The target is a putative aminopeptidase from Alphaproteobacteria.

Target sequence: MGKLVKRVFRLFAAVIMASGVTGCTSISYYAQSLEGHAQIMAARENVGKLIHDPSTPEALRTKLTSASTIRRFATDELALPENNSYRSYVDIGRDAVTWAVFAAPQFSLTPRTWCFPVFGCVPYRGYFARKSATESAVELHRLGLDVYVTGITAYSTLGWSSDPLLSTMLRQDDTYLASLIFHELAHQRIYVNDDSAFNEAFAVAVETTGVRKWLRAAGDHAGLRRYEADRKRRADFLGLLSKTRDELRQVYESPRTPEQMAAAKAATIDKLRMRYRQMRDKRWAGYRGYDAWFDAPINNAKLAATAVYGEQVPAFLHLFDLCSGDYPRFYASVRRIADLQKPSRAEALKAAATCD

Starting minibinder sequence: DEKKDLNILVRALRLLIKAFAKFDPDDEEAVEQFMKFLKGIFEIVKKYASEDEFQEFLKKLYKEIEELKKDGDDEEKEFYDKVLDLIKEFSN

Structure prediction before any mutation:
């Protein structure tokens, strides 16, 4: 499974759908969700203190030392915010921070959404206990929906507090950790409330240029080659899913009986698996990093959960080059575009011919 | 029951406010966003609880934050005062 996919699905505070939900259910859900958030935030330990504590296991000390170096690089070299994010650590004690439950109709790629008063609508429901997520999934499945449950290994307060490093994040290599830290801090540097695609593409551009700079500064040429290969494979993977979503939309929009629709859906998913194996065995020279994703069940909820926000990334990378790789100038240019009305933003970004 | 859930919420908010005060009280942007978040939570409780239950929730939370303030340093105390002021804005 692609590591970058999990980073774009940040889980935030408890979500309650506005339509049809009773008030007593709403309070109970918020109470349990806030309790989970509070426990994480209260369990934060200072990274500097842990690094210097003789009782800290050496493997953890090494990872925290790397994370501290990456965090300093983000501020000093990428002009990302100087704050306490990623300067504290929480041992989660489990494989995932939360479990996200996605749902979609049997013959539609339009995911069910849950709406927040402050944060808008999101295409999943998050749970701090795996059992609770499983129970929700069983209920949604009984309603005839496609359902997908996935563990989330990162955690964000979306700017209302410092984000900790998590034990679930530190299981990954340092390049993944740098990618995550740069990406999430980019959201704190520039964020547009009404444009998720803009926000994610901007964060990906900062992440990409930042990781390249970080690996070059370290002289890690092998790591840079691996990073670029991983990025290319992820783009191939997302392109394959996009093609499949387009084919499924055509199936679902065609006149068919439910039995014919189910057969055509299954055939399209079988074709996706065949195309993946061909791509893996030929273009990727047998790289098997996505086998687990394709070996597991594939349905509308899983396809919707693997959303693609990368269309604008090339335009941000071009603008970065126009700014001669100067992060403060790049951010000033992006800010001017971000301040435009939403219909004008994509056009202005695409049309950019100077950093100014 | 709703009263039990509101007591859980008070306890969770107390922990969250204390954790914020420990790690973030000198970051003005973070404080601003956290206060907006708290206001959002109060609006949700106000929407779904009875007026009497909402006012009791605020009263309990106010008392908890006053207790936290007693042991805070100057930056923490300043932050706790902002929280107490927000609670007062919603109180009768």
């Amino acid at each position: 499974m692609g590591k970058l996919v999990k980073r774009v699905f940040r889980l935030f505070a408890a979500v309650i759908m506005a339509s049809g939900v009773t008030g007593c259910t709403s309070i109970s859900y918020y109470a349990q969700s806030l309790e989970g958030h509070a426990q994480i935030m209260a369990a934060r330990e200072n990274v500097g203190k842990l690094i210097h504590d003789p009782s800290t296991p050496e493997a953890l000390r090494t990872k925290l030392t790397s994370a501290s170096t990456i965090r300093r690089f983000a501020t000093d070299e990428l002009a990302l915010p100087e704050n306490n994010s990623y300067r504290s650590y929480v041992d989660i004690g489990r494989d995932a921070v939360t479990w996200a439950v996605f749902a979609a109709p049997q013959f539609s790629l339009t995911p069910r959404t849950w709406c927040f008063p402050v944060f808008g609508c999101v295409p999943y429901r998050g749970y701090f206990a795996r059992k609770s997520a499983t129970e929700s999934a069983v209920e949604l499945h009984r309603l005839g929906l496609d359902v997908y449950v996935t563990g989330i290994t990162a955690y964000s307060t979306l700017g209302w507090s410092s984000d900790p490093l998590l034990s679930t994040m530190l299981r990954q290599d340092d390049t993944y950790l740098a990618s995550l830290i740069f990406h999430e801090l980019a959201h704190q540097r520039i964020y547009v409330n009404d444009d998720s695609a803009f926000n994610e593409a901007f964060a990906v551009a900062v992440e990409t240029t930042g990781v390249r700079k970080w690996l070059r500064a370290a002289g890690d040429h092998a790591g840079l080659r691996r990073y670029e290969a991983d990025r290319k494979r992820r783009a191939d993977f997302l392109g394959l899913l996009s093609k499949t979503r387009d084919e499924l939309r055509q199936v679902y929009e065609s006149p068919r009986t439910p039995e014919q629709m189910a057969a055509a859906k299954a055939a399209t998913i079988d074709k996706l698996r065949m195309r993946y194996r061909q791509m893996r065995d030929k273009r990727w020279a047998g790289y098997r990093g996505y086998d687990a994703w394709f070996d597991a069940p594939i349905n509308n909820a899983k396809l919707a959960a693997t959303a693609v926000y990368g269309e604008q990334v090339p335009a941000f990378l071009h603008l970065f080059d126009l700014c001669s790789g100067d992060y403060p100038r790049f951010y000033a240019s992006v800010r001017r575009i971000a301040d435009l009305q939403k219909p004008s933003r994509a056009e202005a970004l695409k049309a950019a011919a100077t950093c100014d | 029951d709703e009263k039990k859930d509101l007591n859980i919420l008070v306890r969770a908010l107390r922990l969250l406010i204390k954790a914020f005060a420990k790690f973030d009280p000198d970051d003005e942007e973070a404080v601003e966003q956290f206060m907006k978040f708290l206001k959002g939570i109060f609006e949700i409780v106000k929407k779904y609880a009875s007026e009497d239950e909402f006012q009791e929730f605020l009263k309990k939370l106010y008392k908890e934050i006053e207790e936290l303030k007693k042991d805070g340093d100057d930056e923490e105390k300043e932050f706790y005062d902002k929280v107490l002021d927000l609670i007062k804005e919603f109180s009768n």

All structures and effects on binding described here are computed predictions, not measurements.

Round 1 changes phenylalanine 34 to leucine in the binder's second helix, and the design ranks worse. Leucine still touches target Trp160, but binder Asp24 loses its hydrogen bond and packing with target Ser161. The larger aromatic ring may seat the binder better against this target loop. The starting design remains the baseline.

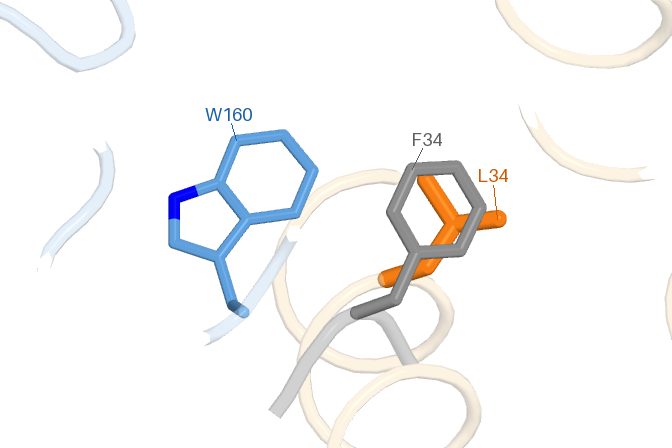
Phenylalanine 34 to leucine beside target Trp160, with the old side chain in gray, the new one in orange and target residues in blue. These views use one predicted model apiece and draw its polar contacts as dashes; the text follows the consensus of the predictions, so the two can differ.

In round 2, phenylalanine 34 to valine makes predicted binding far weaker. The binder can no longer be placed reliably on the target. Together with the leucine result, this suggests that the cost grows as the side chain facing target Trp160 shrinks. Binder Phe34 stays.

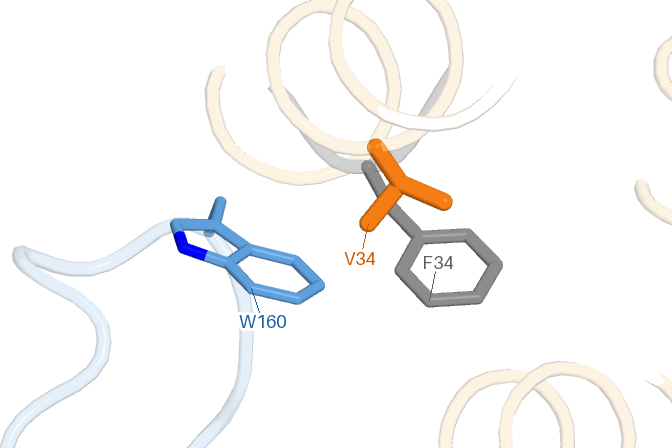
Phenylalanine 34 to valine beside target Trp160.

Round 3 edits leucine 9 to glutamate in the first helix, and computed binding goes down. Glutamate keeps the contacts with target Ala31 and Leu34 and adds a hydrogen bond to the Ala31 backbone, but binder Leu6 and Ile8 lose their packing. Burying a charge against this nonpolar surface probably costs more than new hydrogen bonds return. The edit is dropped.

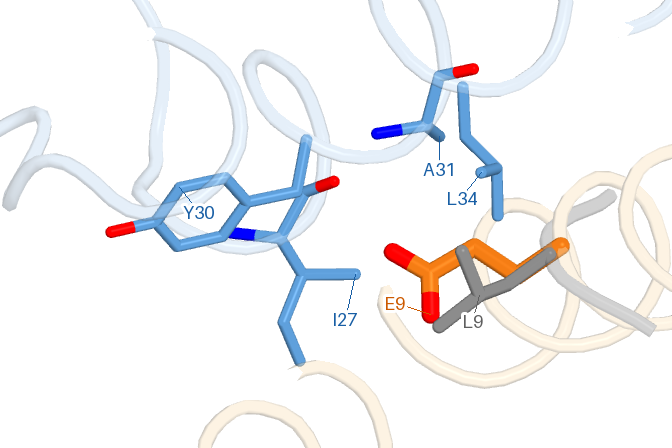
Leucine 9 to glutamate among target Ile27, Tyr30, Ala31 and Leu34.

Round 4 pairs isoleucine 8 to threonine with isoleucine 44 to alanine, and the design ranks about the same. The smaller side chains, in the first and second helices, still reach target Ala31 and Tyr30 respectively, while binder Phe37 gains a contact with target Phe119. Bulk seems dispensable at these two positions. The baseline is unchanged.

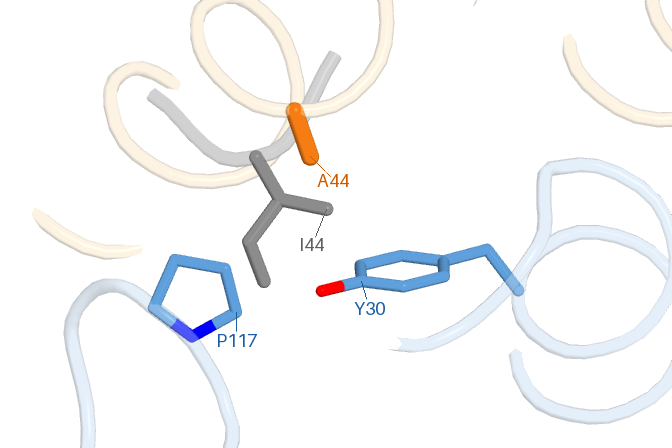
Isoleucine 44 to alanine near target Tyr30 and Pro117.

Alanine 19 to serine, in round 5, is expected to help. Late in the first helix, alanine rests against target Met41 and hydrogen bonds through its backbone to target Arg44. Serine preserves both interactions and adds hydrogen bonds to Arg44 and the Met41 backbone. Its hydroxyl appears to satisfy nearby polar groups with little added bulk. Ser19 joins the baseline.

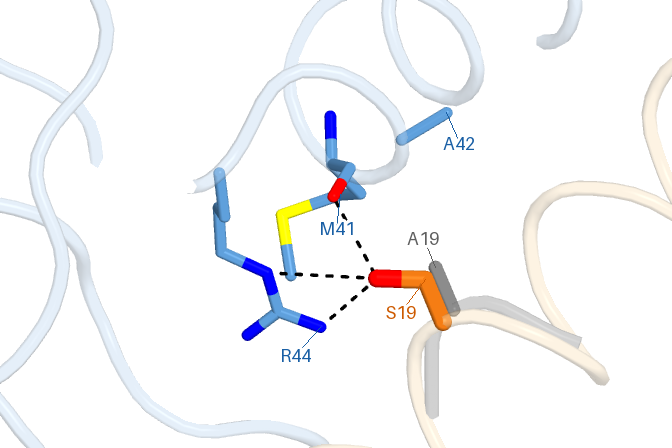
Alanine 19 to serine with target Met41, Ala42 and Arg44.

Round 6 changes alanine 12 to valine, and the design ranks far worse. This first-helix alanine lies against target Leu34 and Glu35, whereas the valine variant has no dependable bound arrangement. The helices probably approach too closely here for a branched side chain, and the binder keeps Ala12.

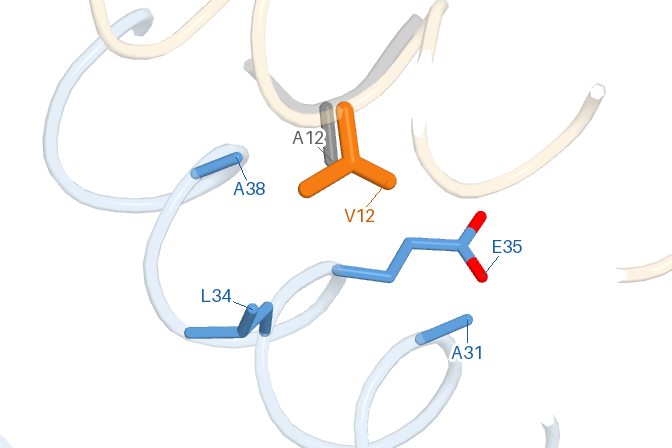
Alanine 12 to valine facing target Ala31, Leu34, Glu35 and Ala38.

With phenylalanine 23 to glutamine and tyrosine 48 to asparagine in round 7, computed binding goes down sharply. At the end of the binder's first helix, Phe23 contacts target Arg44, Asn84 and Ser88, but glutamine only grazes target Ser161 and Ser162. In the second helix, Asn48 retains target Ile27 and loses Ser26. The binder also shifts, giving up contacts with target Met41. Losing either ring could be responsible, and neither edit is kept.

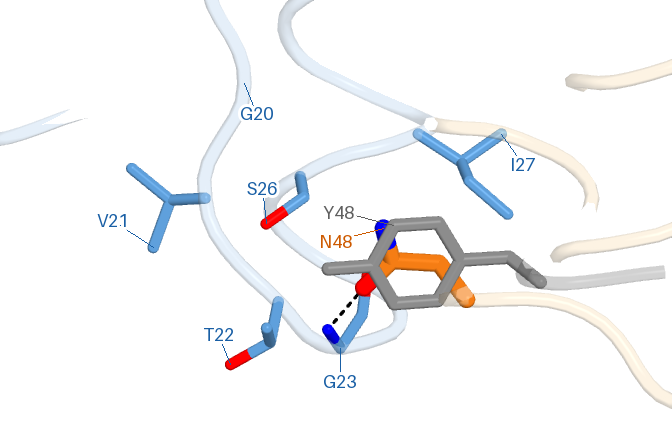
Tyrosine 48 to asparagine near target Ser26 and Ile27.

Round 8 edits aspartate 24 to phenylalanine, and predicted binding is much weaker. From the loop between the binder's first two helices, Asp24 forms a salt bridge with target Arg44 and hydrogen bonds with target Ser161 and Ser162. A phenyl ring can supply neither interaction, which may explain why the variant yields no credible complex. The aspartate stays.

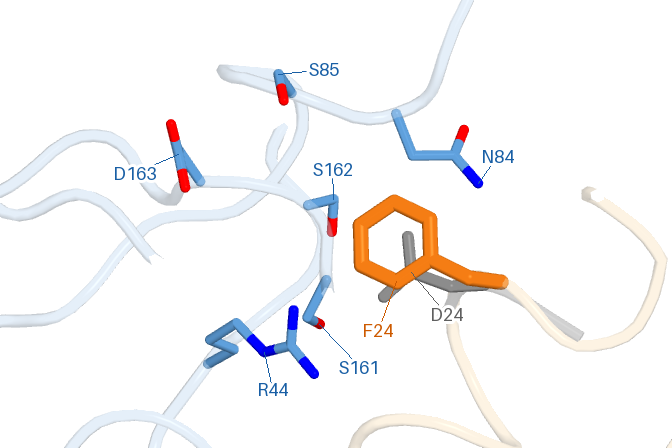
Aspartate 24 to phenylalanine, overlaid on the baseline's pose, near target Arg44, Ser161 and Ser162.

Round 9 combines phenylalanine 23 to aspartate with phenylalanine 37 to aspartate, a pair expected to hurt greatly. In the baseline, the first ring lies against target Arg44 and Ser88, and the other reaches from the second helix to target Leu34. With both replaced, the binder's placement becomes uncertain. Lost packing and a charge beside leucine are plausible causes that cannot be separated. Both edits are discarded.

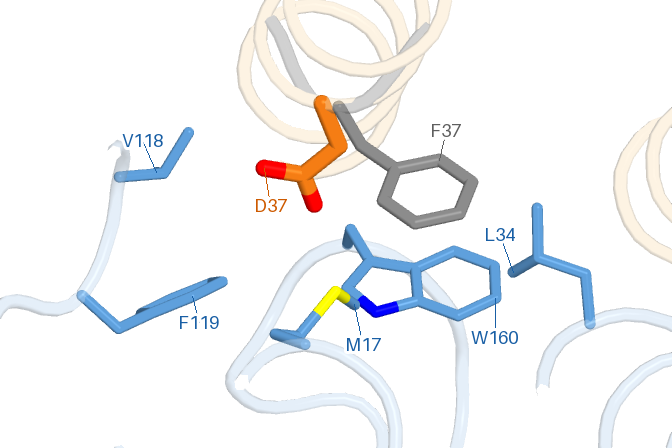
Phenylalanine 37 to aspartate, overlaid on the baseline's pose, near target Leu34, Phe119 and Trp160.

In round 10, phenylalanine 23 to methionine ranks worse. Methionine still meets target Arg44 but loses the contact with target Ser88 and the backbone hydrogen bond to target Asn84. Binder Phe20 and Asp24 also lose interactions with target Ser161. A flexible nonpolar chain seems a poor substitute for a flat ring here, and the baseline stands.

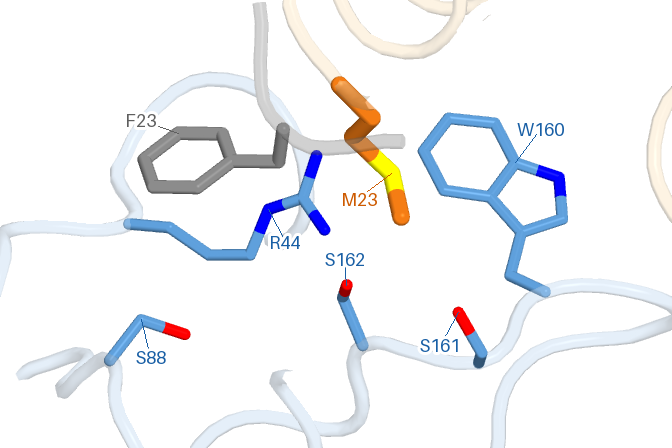
Phenylalanine 23 to methionine with target Arg44, Ser88 and Ser161.

Round 11 changes phenylalanine 23 to tryptophan, and computed binding goes up. Tryptophan retains the interactions with target Arg44, Asn84 and Ser88 and extends to target Glu45 and Asn46. The broader ring likely covers more of these loops while preserving the flat shape that methionine lacks. Trp23 is carried forward.

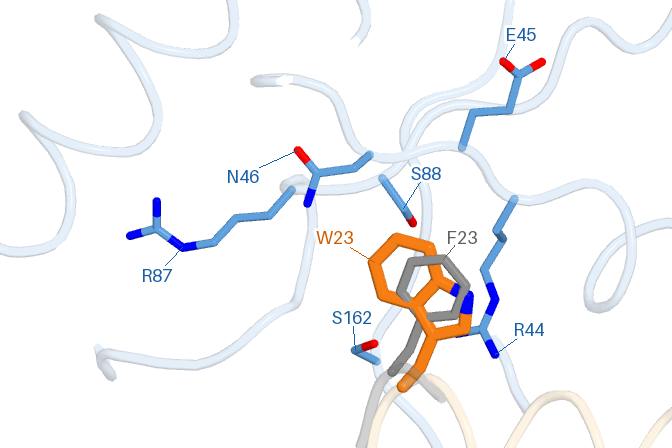
Phenylalanine 23 to tryptophan among target Arg44, Glu45, Asn46 and Ser88.

Tryptophan 23 to histidine and glycine 40 to phenylalanine, together in round 12, leave predicted binding far weaker. Histidine hydrogen bonds to target Arg44 but gives up Glu45, Asn46, Asn84 and Ser88. Binder Phe40, in the second helix, only brushes target Tyr30 and Pro117. The binder moves, and its Ser19 and Asp24 lose hydrogen bonds. The smaller ring at position 23 may contribute, as may the added bulk at position 40. Neither edit is retained.

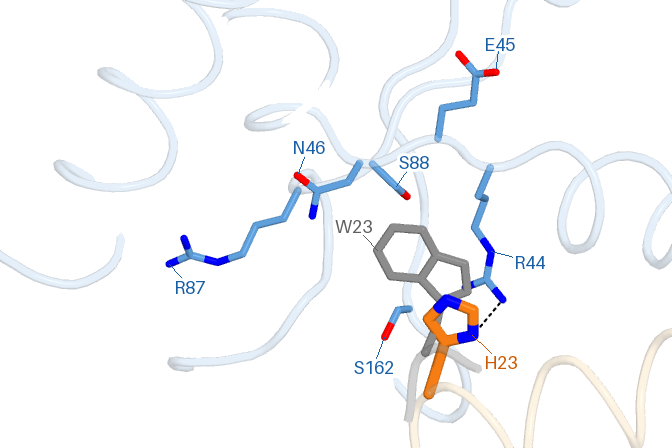
Tryptophan 23 to histidine among target Arg44, Glu45, Asn46 and Ser88.

Round 13 edits phenylalanine 37 to valine, with essentially no change in computed binding. Valine stays against target Trp160 and trades target Leu34 for Phe119, while binder Leu13 picks up the Leu34 contact. This nonpolar patch appears able to repack around a smaller hydrophobic residue. The baseline keeps Phe37.

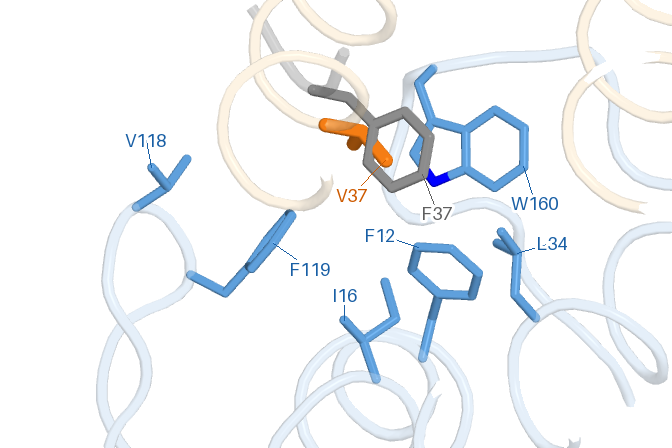
Phenylalanine 37 to valine near target Leu34, Phe119 and Trp160.

In round 14, leucine 9 to methionine ranks better. Methionine touches the same target residues, Ala31 and Leu34, which also gain contacts from binder Asp5 and Leu13 respectively. A flexible side chain may let the first helix settle more closely, without the charge that glutamate brings. Met9 enters the baseline.

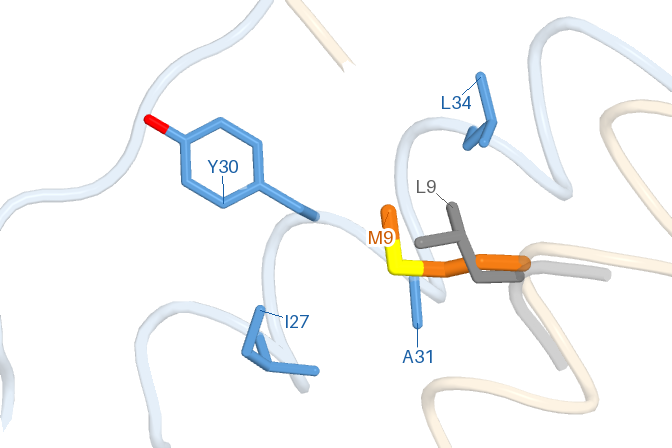
Leucine 9 to methionine among target Ile27, Tyr30, Ala31 and Leu34.

Round 15 makes two second-helix edits, alanine 30 to methionine and glutamate 32 to lysine, and predicted binding is stronger. Where alanine touches target Trp160, methionine reaches target Asn83, Ser161 and Ser162. Binder Trp23 gains packing against target Asn84, although binder Asp24 loses its hydrogen bond to target Ser161. Position 32 has no persistent target contact before or after. The contacts point to methionine, but neither edit is tested alone and the charge reversal could also matter. Both are kept.

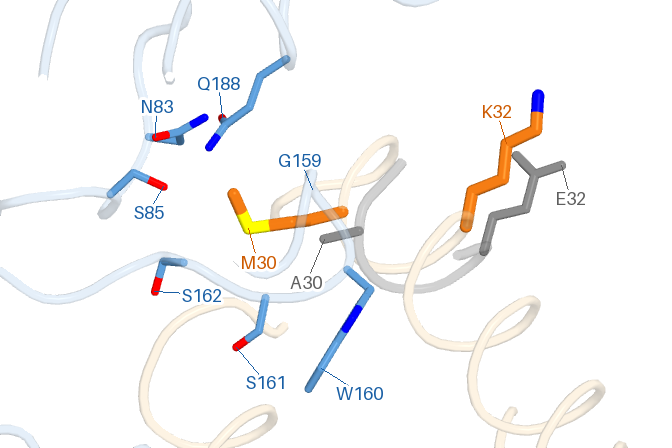
Alanine 30 to methionine and glutamate 32 to lysine, with target Asn83, Trp160, Ser161 and Ser162.

Round 16 pairs phenylalanine 20 to glutamine with proline 25 to alanine, and the ranking hardly moves. In the first helix, glutamine keeps the contact with target Ser161 and adds hydrogen bonds to it and to the target Trp160 backbone. Binder loop position 25 makes no lasting contact in either form. Binder Leu16 loses target Leu34 and Trp160, so lost packing may offset the polar gains. Neither edit is adopted.

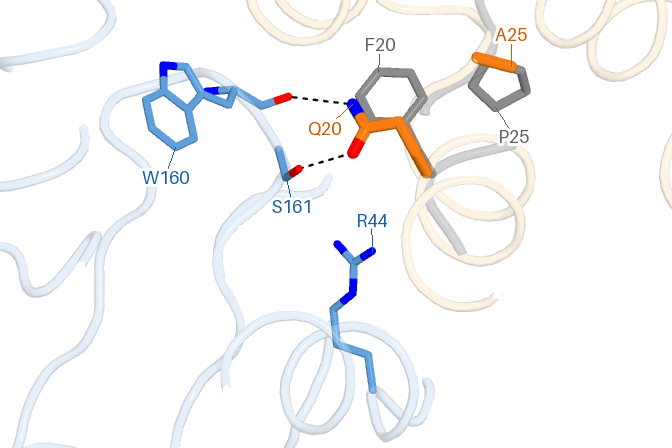
Phenylalanine 20 to glutamine and proline 25 to alanine, with target Arg44, Trp160 and Ser161.

The best design carries Met9, Ser19, Trp23, Met30 and Lys32. It ranks far better than the starting design, and its interface is predicted with confidence.

Final sequence: DEKKDLNIMVRALRLLIKSFAKWDPDDEEMVKQFMKFLKGIFEIVKKYASEDEFQEFLKKLYKEIEELKKDGDDEEKEFYDKVLDLIKEFSN

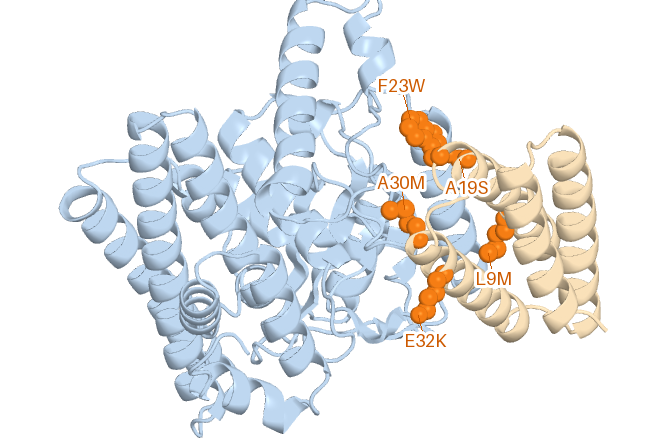
The whole final complex, with the target in pale blue, the binder in pale orange and side chains that differ from the start as orange spheres.

Against this target, the predictions favor a mostly nonpolar binder face along the helical stretch from target Ile27 to Met41. On that face, binder position 9 prefers methionine to leucine and disfavors glutamate, position 12 suits a small alanine, and position 19 benefits from a serine that hydrogen bonds to target Met41 and Arg44.

At the target's loops, they favor a broad aromatic ring at binder position 23, aspartate at 24 beside target Ser162, and phenylalanine at 34 against target Trp160. Binder Met30 and Lys32 are favored as a pair. Binder positions 8, 20, 25 and 44 appear more tolerant, though each is tested only in a paired edit, and position 37 accepts valine.

The predictions argue against added bulk at binder position 12, smaller aliphatic side chains at 34, removal of the large ring at 23, a bulky nonpolar residue at 24, and acidic side chains facing target Leu34.